A nanobody against a lipoyl-binding domain

The surface this nanobody covers is a patch of strands and loops, rich in acidic side chains with hydrophobic ones among them. It belongs to the target, a lipoyl-binding domain-containing protein from Lactobacillales. Every structure and binding outcome here is computed, not measured.

Target sequence: MQKEVLFPKLSEKIENGVVISLRKEIGEEIHKGEVLYEVETDKAVHEIESTDCGTVLEFKVEEGDTVTVGDVIGTIDEDGVDKNGCKN

Starting nanobody: QVQLQESGGGLVQAGGSLRLSCAASGTTVSDNTMGWYRQAPGKEREFVAAIFRNGKTYYADSVKGRFTISRDNAKNTVYLQMNSLKPEDTAVYYCAVISRYRRSLGNPDYWGQGTQVTVSS

The two are predicted to dock like this:
């Protein structure tokens, strides 16, 4: 089952940012609380943690892209992930 | 240079099985994500299955449970076992290489020439 990963509202004043790194390649597992990507906003870098477990299927953005709150960053497949690694 | 050669296609009755092979040269199948795609007449090429570098597999919903992707690293070959075939599976099937730098399964770096699979009702 695929799930979209959205760029979150980081604070009341932050509407957008620039993607500066993607920490996974497609096919790698991501767990809750693990950093998935980094975004620079107003000269501050934010490490964006995953809220879900899964296998990374796709990034719809690249390093250097501007993203706005609610944009789809990528997709993950929640099937086939070890449930023990996903407990928070 | 990367070359992919598919084989194993043919004509089969509905409910039957086929095994496709994709022999690779110029790249190592285990260093990449390898994928199978298909194109039916009048339709866009669509994703079927992938095997990632770490060996995990992923399938389109339409083939899940019926198709199995695998690889043999010693032979540098990728396979697609197709069971319980339906007329809707009729298409040209393509093997593809997705390098580890790619960000999705939608934009493979290299394609094979394709092999025809025809499923009669």
């Amino acid at each position: 089952m695929q799930k979209e990963v959205l760029f979150p509202k980081l604070s009341e004043k932050i509407e957008n940012g620039v993607v500066i790194s993607l920490r996974k390649e497609i096919g790698e597992e991501i767990h809750k609380g693990e950093v998935l990507y980094e975004v620079e906003t107003d000269k501050a870098v934010h490490e964006i943690e995953s809220t879900d477990c899964g296998t990374v299927l796709e990034f719809k953005v690249e390093e250097g892209d501007t993203v706005t709150v609610g944009d789809v960053i990528g997709t993950i497949d929640e099937d086939g992930v070890d449930k023990n690694g996903c407990k928070n | 240079q990367v070359q992919l050669q598919e084989s194993g296609g043919g004509l089969v009755q509905a409910g039957g099985s086929l095994r496709l092979s994709c022999a690779a040269s110029g790249t190592t199948v285990s260093d990449n994500t390898m994928g199978w795609y298909r194109q039916a007449p009048g339709k866009e090429r669509e994703f079927v299955a992938a095997i990632f570098r770490n060996g995990k597999t992923y399938y389109a919903d339409s083939v899940k449970g019926r198709f199995t992707i695998s690889r043999d690293n010693a032979k540098n070959t990728v396979y697609l076992q197709m069971n319980s075939l339906k007329p809707e599976d009729t298409a040209v099937y393509y093997c593809a290489v997705i390098s580890r730098y790619r960000r999705s399964l939608g934009n493979p770096d290299y394609w094979g020439q394709g092999t025809q699979v025809t499923v009669s009702s």

Numbering runs sequentially along each chain, rather than by an antibody scheme. At the outset, the binder's CDR2 lies against target E25, I26, G27 and E29, and its CDR3 against target L22, E58 and F59. Each mutant is made from, and compared with, the best design so far, called the reference.

Per the model, G106→F in CDR3 probably boosts affinity. Glycine makes no steady contact, whereas the phenyl ring rests against target E58. Binder S104 now hydrogen-bonds to that glutamate in place of packing on it, binder L105 forms a backbone hydrogen bond with target L57, and binder T33 meets target I26. The ring may help seat the whole loop. This mutant becomes the reference.

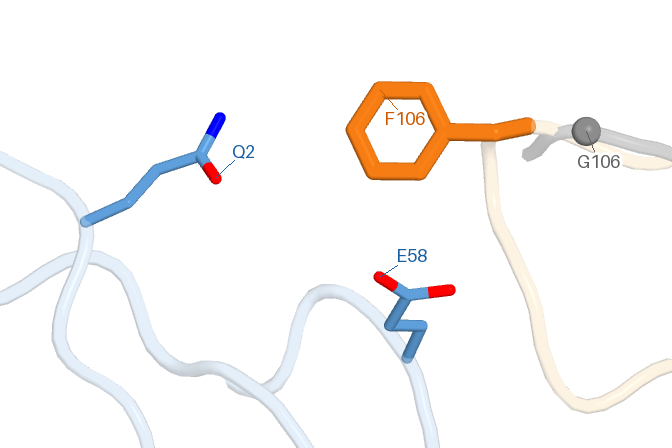
G106→F beside target Q2 and E58, with the old side chain gray, the new one orange and target residues blue. Each close-up shows one of several predicted models, with close polar atoms joined by dashes; the text goes by what most predictions agree on, which may be fewer bonds.

The R102→G mutant, also in CDR3, is predicted to bind more tightly than the reference. Arginine and glycine alike only graze target I26, so the contacts do not explain the gain. The mutation is carried forward alongside F106.

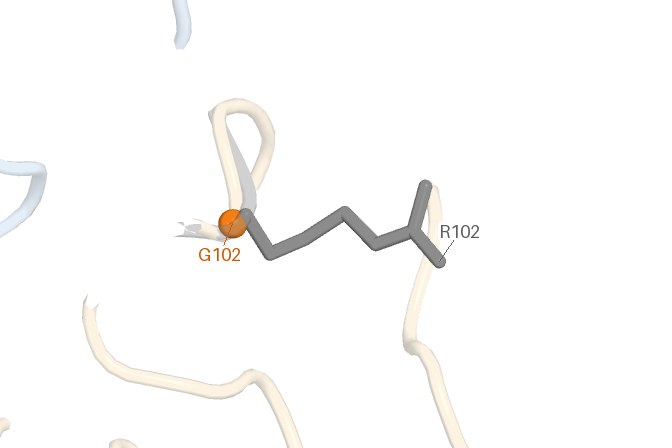
R102→G, with no target residue near enough to be drawn.

F52→T in CDR2 makes predicted binding much weaker. Phenylalanine lies across target I26 and G27, while threonine reaches only G27. Binder Y58 gains contact with target T55, but binder T33, N54 and K56 lose contacts with target I26, G27 and T55, respectively. A short, branched side chain seems a poor substitute for a flat ring here, and F52 stays.

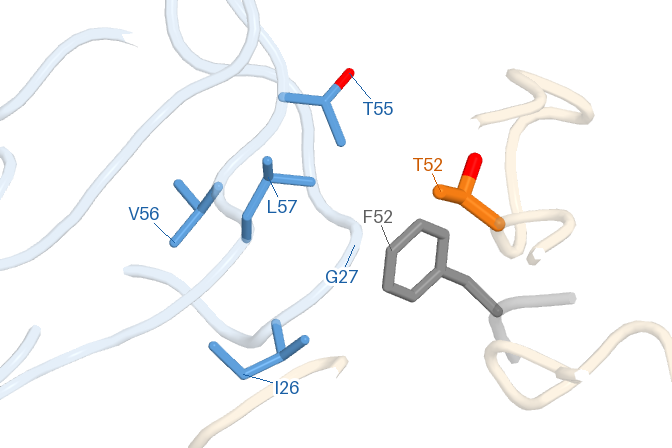
F52→T with target I26, G27, T55, V56 and L57.

According to the structural model, F106→H sharply decreases binding. Histidine has no lasting hold on target E58. The backbone bond from binder L105 to target L57 disappears, as does the packing of binder T33 and I98 on target I26. The smaller, more polar ring apparently cannot support the loop as phenylalanine does.

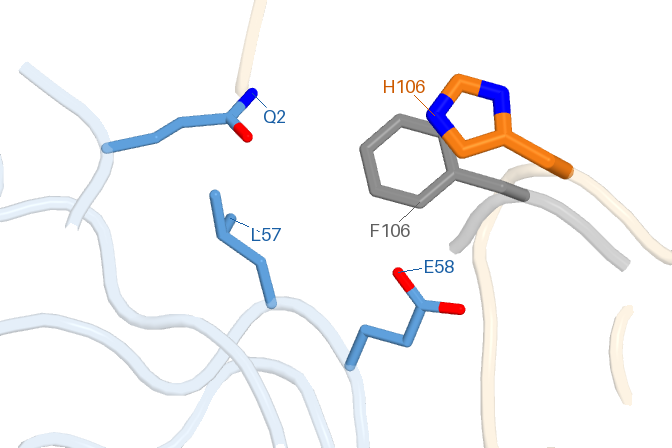
F106→H with target Q2, L57 and E58.

The model suggests that K56→N in CDR2 lowers affinity. Lysine lies along target E29 and T55 and forms a salt bridge with E29. Asparagine offers only a hydrogen bond to the backbone of target G27, which probably does not repay the lost charge pair.

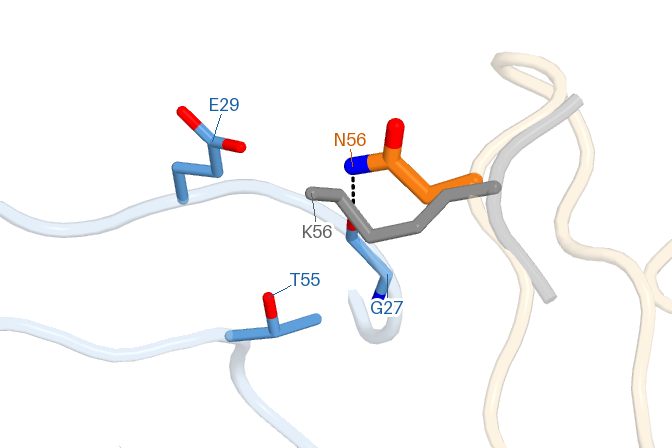
K56→N with target G27, E29 and T55.

The L105→P mutant is expected to bind far less tightly than the reference. In CDR3, leucine both touches target L57 and hydrogen-bonds to it, backbone to backbone. With proline, the model finds no reliable placement for the binder. Proline lacks an amide hydrogen and restricts the chain, which could spoil that pairing, though there is no trustworthy structure to check.

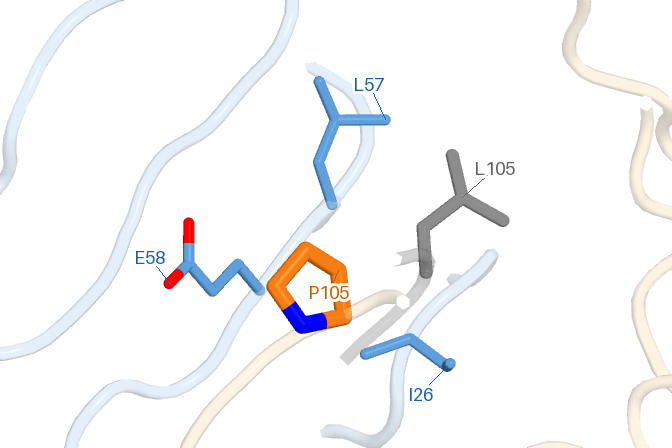
L105→P with target I26, L57 and E58.

I98→E in CDR3 makes computed binding much weaker. Isoleucine makes a hydrophobic contact with target I26, which glutamate hardly reaches. Binder K56 also gives up its packing on target E29 and gains a hydrogen bond to target T55. A carboxylate is likely unwelcome beside a nonpolar residue on an already acidic surface.

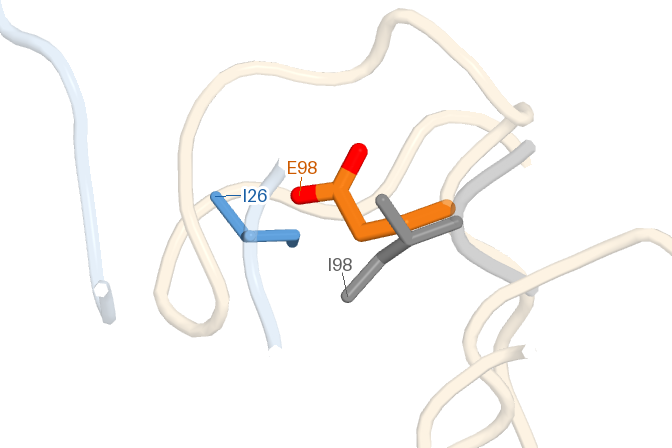
I98→E with target I26.

In the structural model, S104→Y greatly decreases binding. The CDR3 serine nestles against target E58 and hydrogen-bonds to it. Tyrosine reaches instead to target F59, K60 and E62, hydrogen-bonding to the last. Meanwhile binder I98 leaves target I26, and binder K56 exchanges its packing on target E29 and T55 for a hydrogen bond to T55. The new contacts seem not to make up for those displaced.

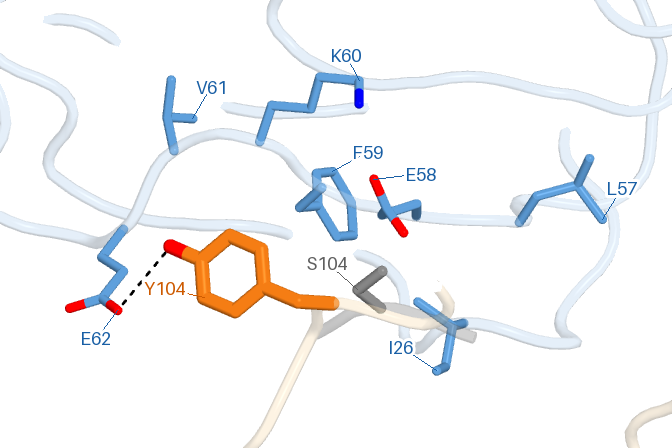
S104→Y with target I26 and L57 through E62.

Per the model, F52→M probably lowers affinity by a wide margin. Like threonine, methionine keeps only the contact with target G27, and binder T33, N54 and K56 suffer the same losses. Binder Y58 gains a hydrogen bond to target D77 and binder L105 meets target I26, without rescuing the mutant. Hydrophobicity alone does not appear to be enough at position 52.

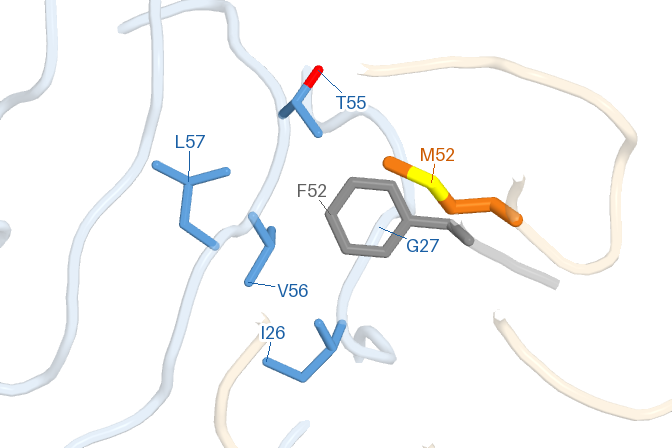
F52→M with target I26, G27, T55, V56 and L57.

The R53→N mutant is predicted to bind less tightly than the reference. This CDR2 arginine forms a salt bridge with target E25, whereas the shorter, neutral asparagine merely brushes it. Losing the charge pair is the likely cost.

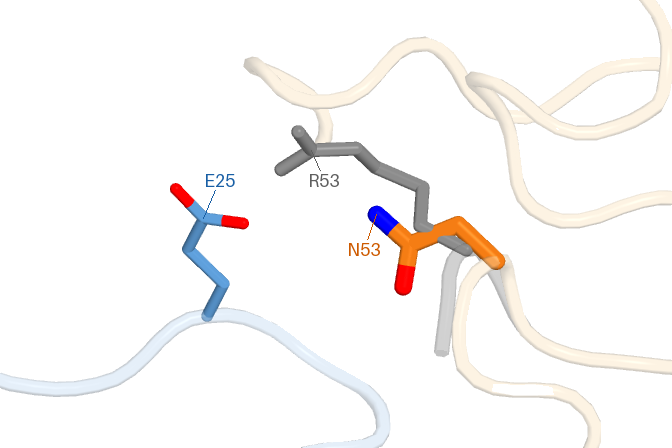
R53→N with target E25.

L105→F makes modelled binding far weaker. As with proline, no dependable pose emerges in place of leucine's close fit to target L57. Phenylalanine keeps its amide hydrogen, so backbone chemistry alone cannot account for both results. The shape of leucine may matter too.

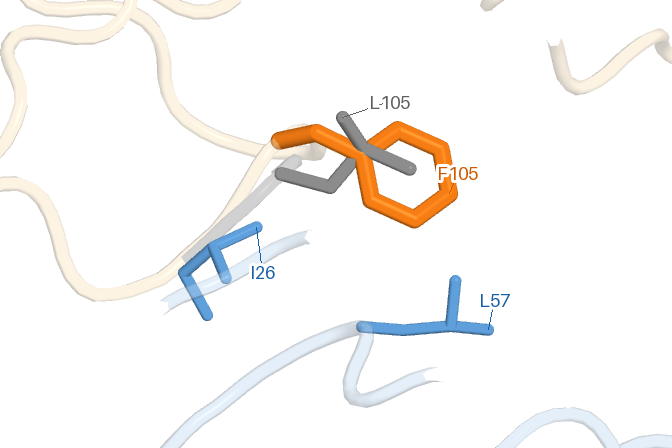
L105→F with target I26 and L57.

According to the model, K56→H decreases binding. Histidine touches target T55 and hydrogen-bonds to it, but abandons target E29. Being mostly uncharged at neutral pH, it echoes asparagine: a hydrogen bond seems not to replace the salt bridge.

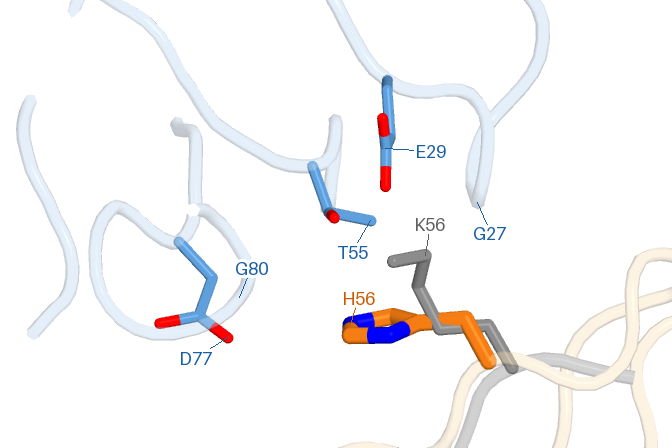
K56→H with target G27, E29, T55, D77 and G80.

The model indicates that F106→N probably lowers affinity steeply. Asparagine loses the contact with target E58, binder L105 loses both its packing and its backbone bond with target L57, and binder I98 parts from target I26. Taken with glycine and histidine, this suggests that a large nonpolar ring at 106 steadies its neighbors.

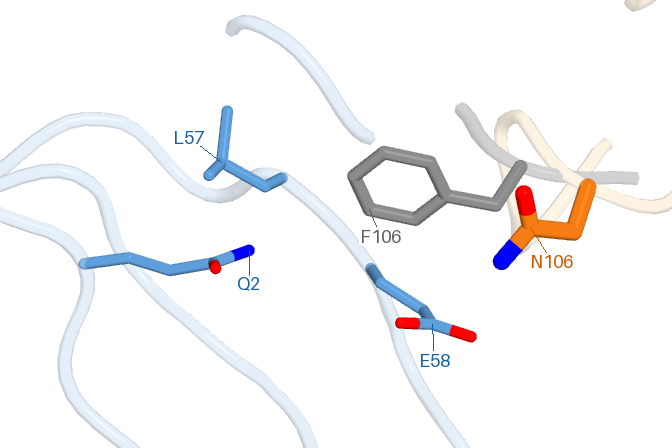
F106→N with target Q2, L57 and E58.

The S104→A mutant is expected to bind much less tightly than the reference. Alanine still touches target E58 but has no hydroxyl to bond with it, and binder F106 slips off the same residue. Both replacements for serine forfeit this hydrogen bond, which points to a small, well-placed donor as the requirement.

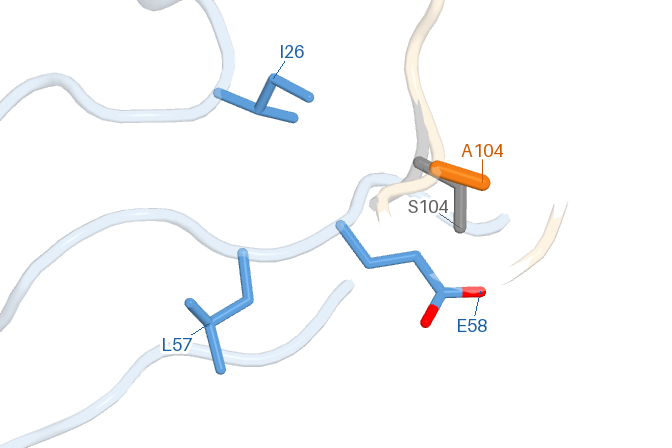
S104→A with target I26, L57 and E58.

R53→S makes predicted binding weaker. The salt bridge to target E25 is gone, and serine makes no persistent contact of its own. As with asparagine, the position seems to miss arginine's reach and charge.

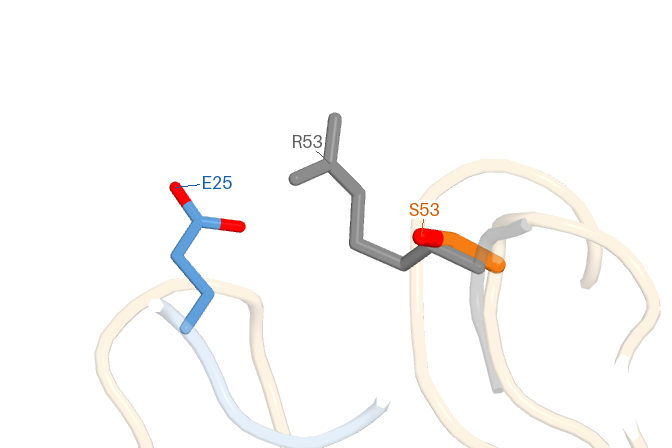
R53→S with target E25.

According to the structural model, F52→H increases binding. Histidine leaves target I26, lies on target G27 and E28, and hydrogen-bonds to target E25. Binder T33 trades its packing on target I26 for a hydrogen bond to that residue's backbone, while binder Y58 meets target T55 and bonds to target D77. Binder N54 and K56 lose the same contacts as with threonine and methionine, so those losses cannot alone explain the earlier results. Histidine plausibly succeeds by keeping a flat ring while adding a polar partner for E25. This mutant becomes the reference.

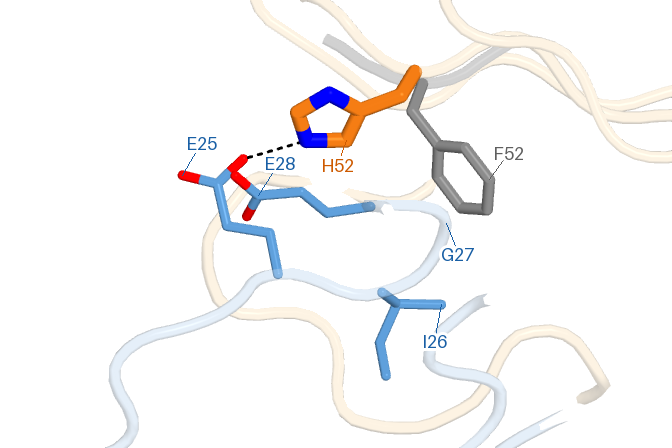
F52→H with target E25, I26, G27 and E28, the old binder overlaid on the new pose.

Per the model, K56→R probably leaves affinity about the same. Arginine preserves lysine's packing and salt bridge with target E29, adding contact with target E28 and a hydrogen bond to target T55, while binder R53 loses its packing on target E25. A long, positive side chain seems to be what counts, and the reference keeps its lysine.

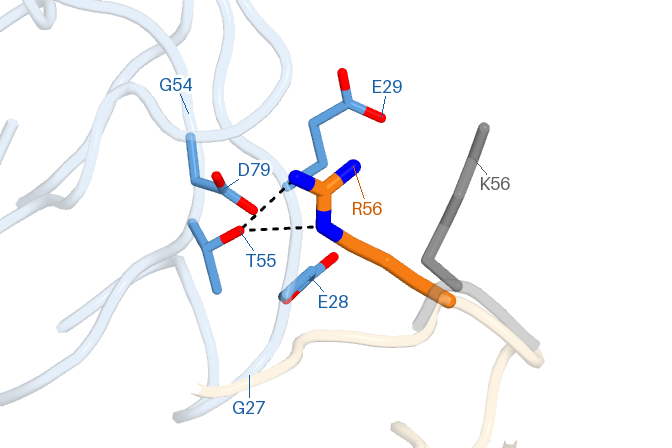
K56→R with target G27, E28, E29, G54, T55 and D79.

The best design overall carries F52→H, R102→G and G106→F. It is predicted to bind far better than the starting nanobody, and its interface is modelled with confidence.

Final nanobody: QVQLQESGGGLVQAGGSLRLSCAASGTTVSDNTMGWYRQAPGKEREFVAAIHRNGKTYYADSVKGRFTISRDNAKNTVYLQMNSLKPEDTAVYYCAVISRYGRSLFNPDYWGQGTQVTVSS

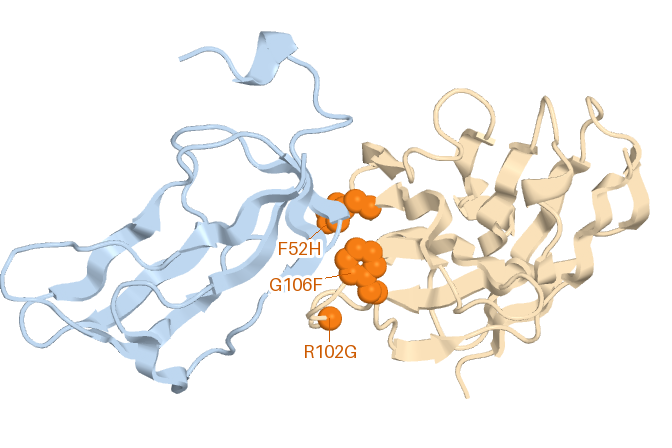
The final complex, with the target pale blue, the binder pale orange and the side chains that differ from the start as orange spheres.

The predictions favor a binder that holds this target in two places. Along target L57 to F59, CDR3 pairs backbone to backbone through binder R103 and L105. Here the preferred side chains are a small hydroxyl at 104 for target E58, leucine at 105, and a large nonpolar ring at 106. Binder I98 supplies a hydrophobic partner for target I26, and glycine is favored over arginine at 102 for reasons the contacts leave open.

Along target E25 to E29, the predictions favor a flat ring at binder position 52, best of all histidine, with arginine at 53 for target E25 and lysine or arginine at 56 for target E29. They argue against neutral residues at those two salt bridges, threonine or methionine at 52, an acid at 98, alanine or tyrosine at 104, proline or phenylalanine at 105, and smaller polar residues at 106.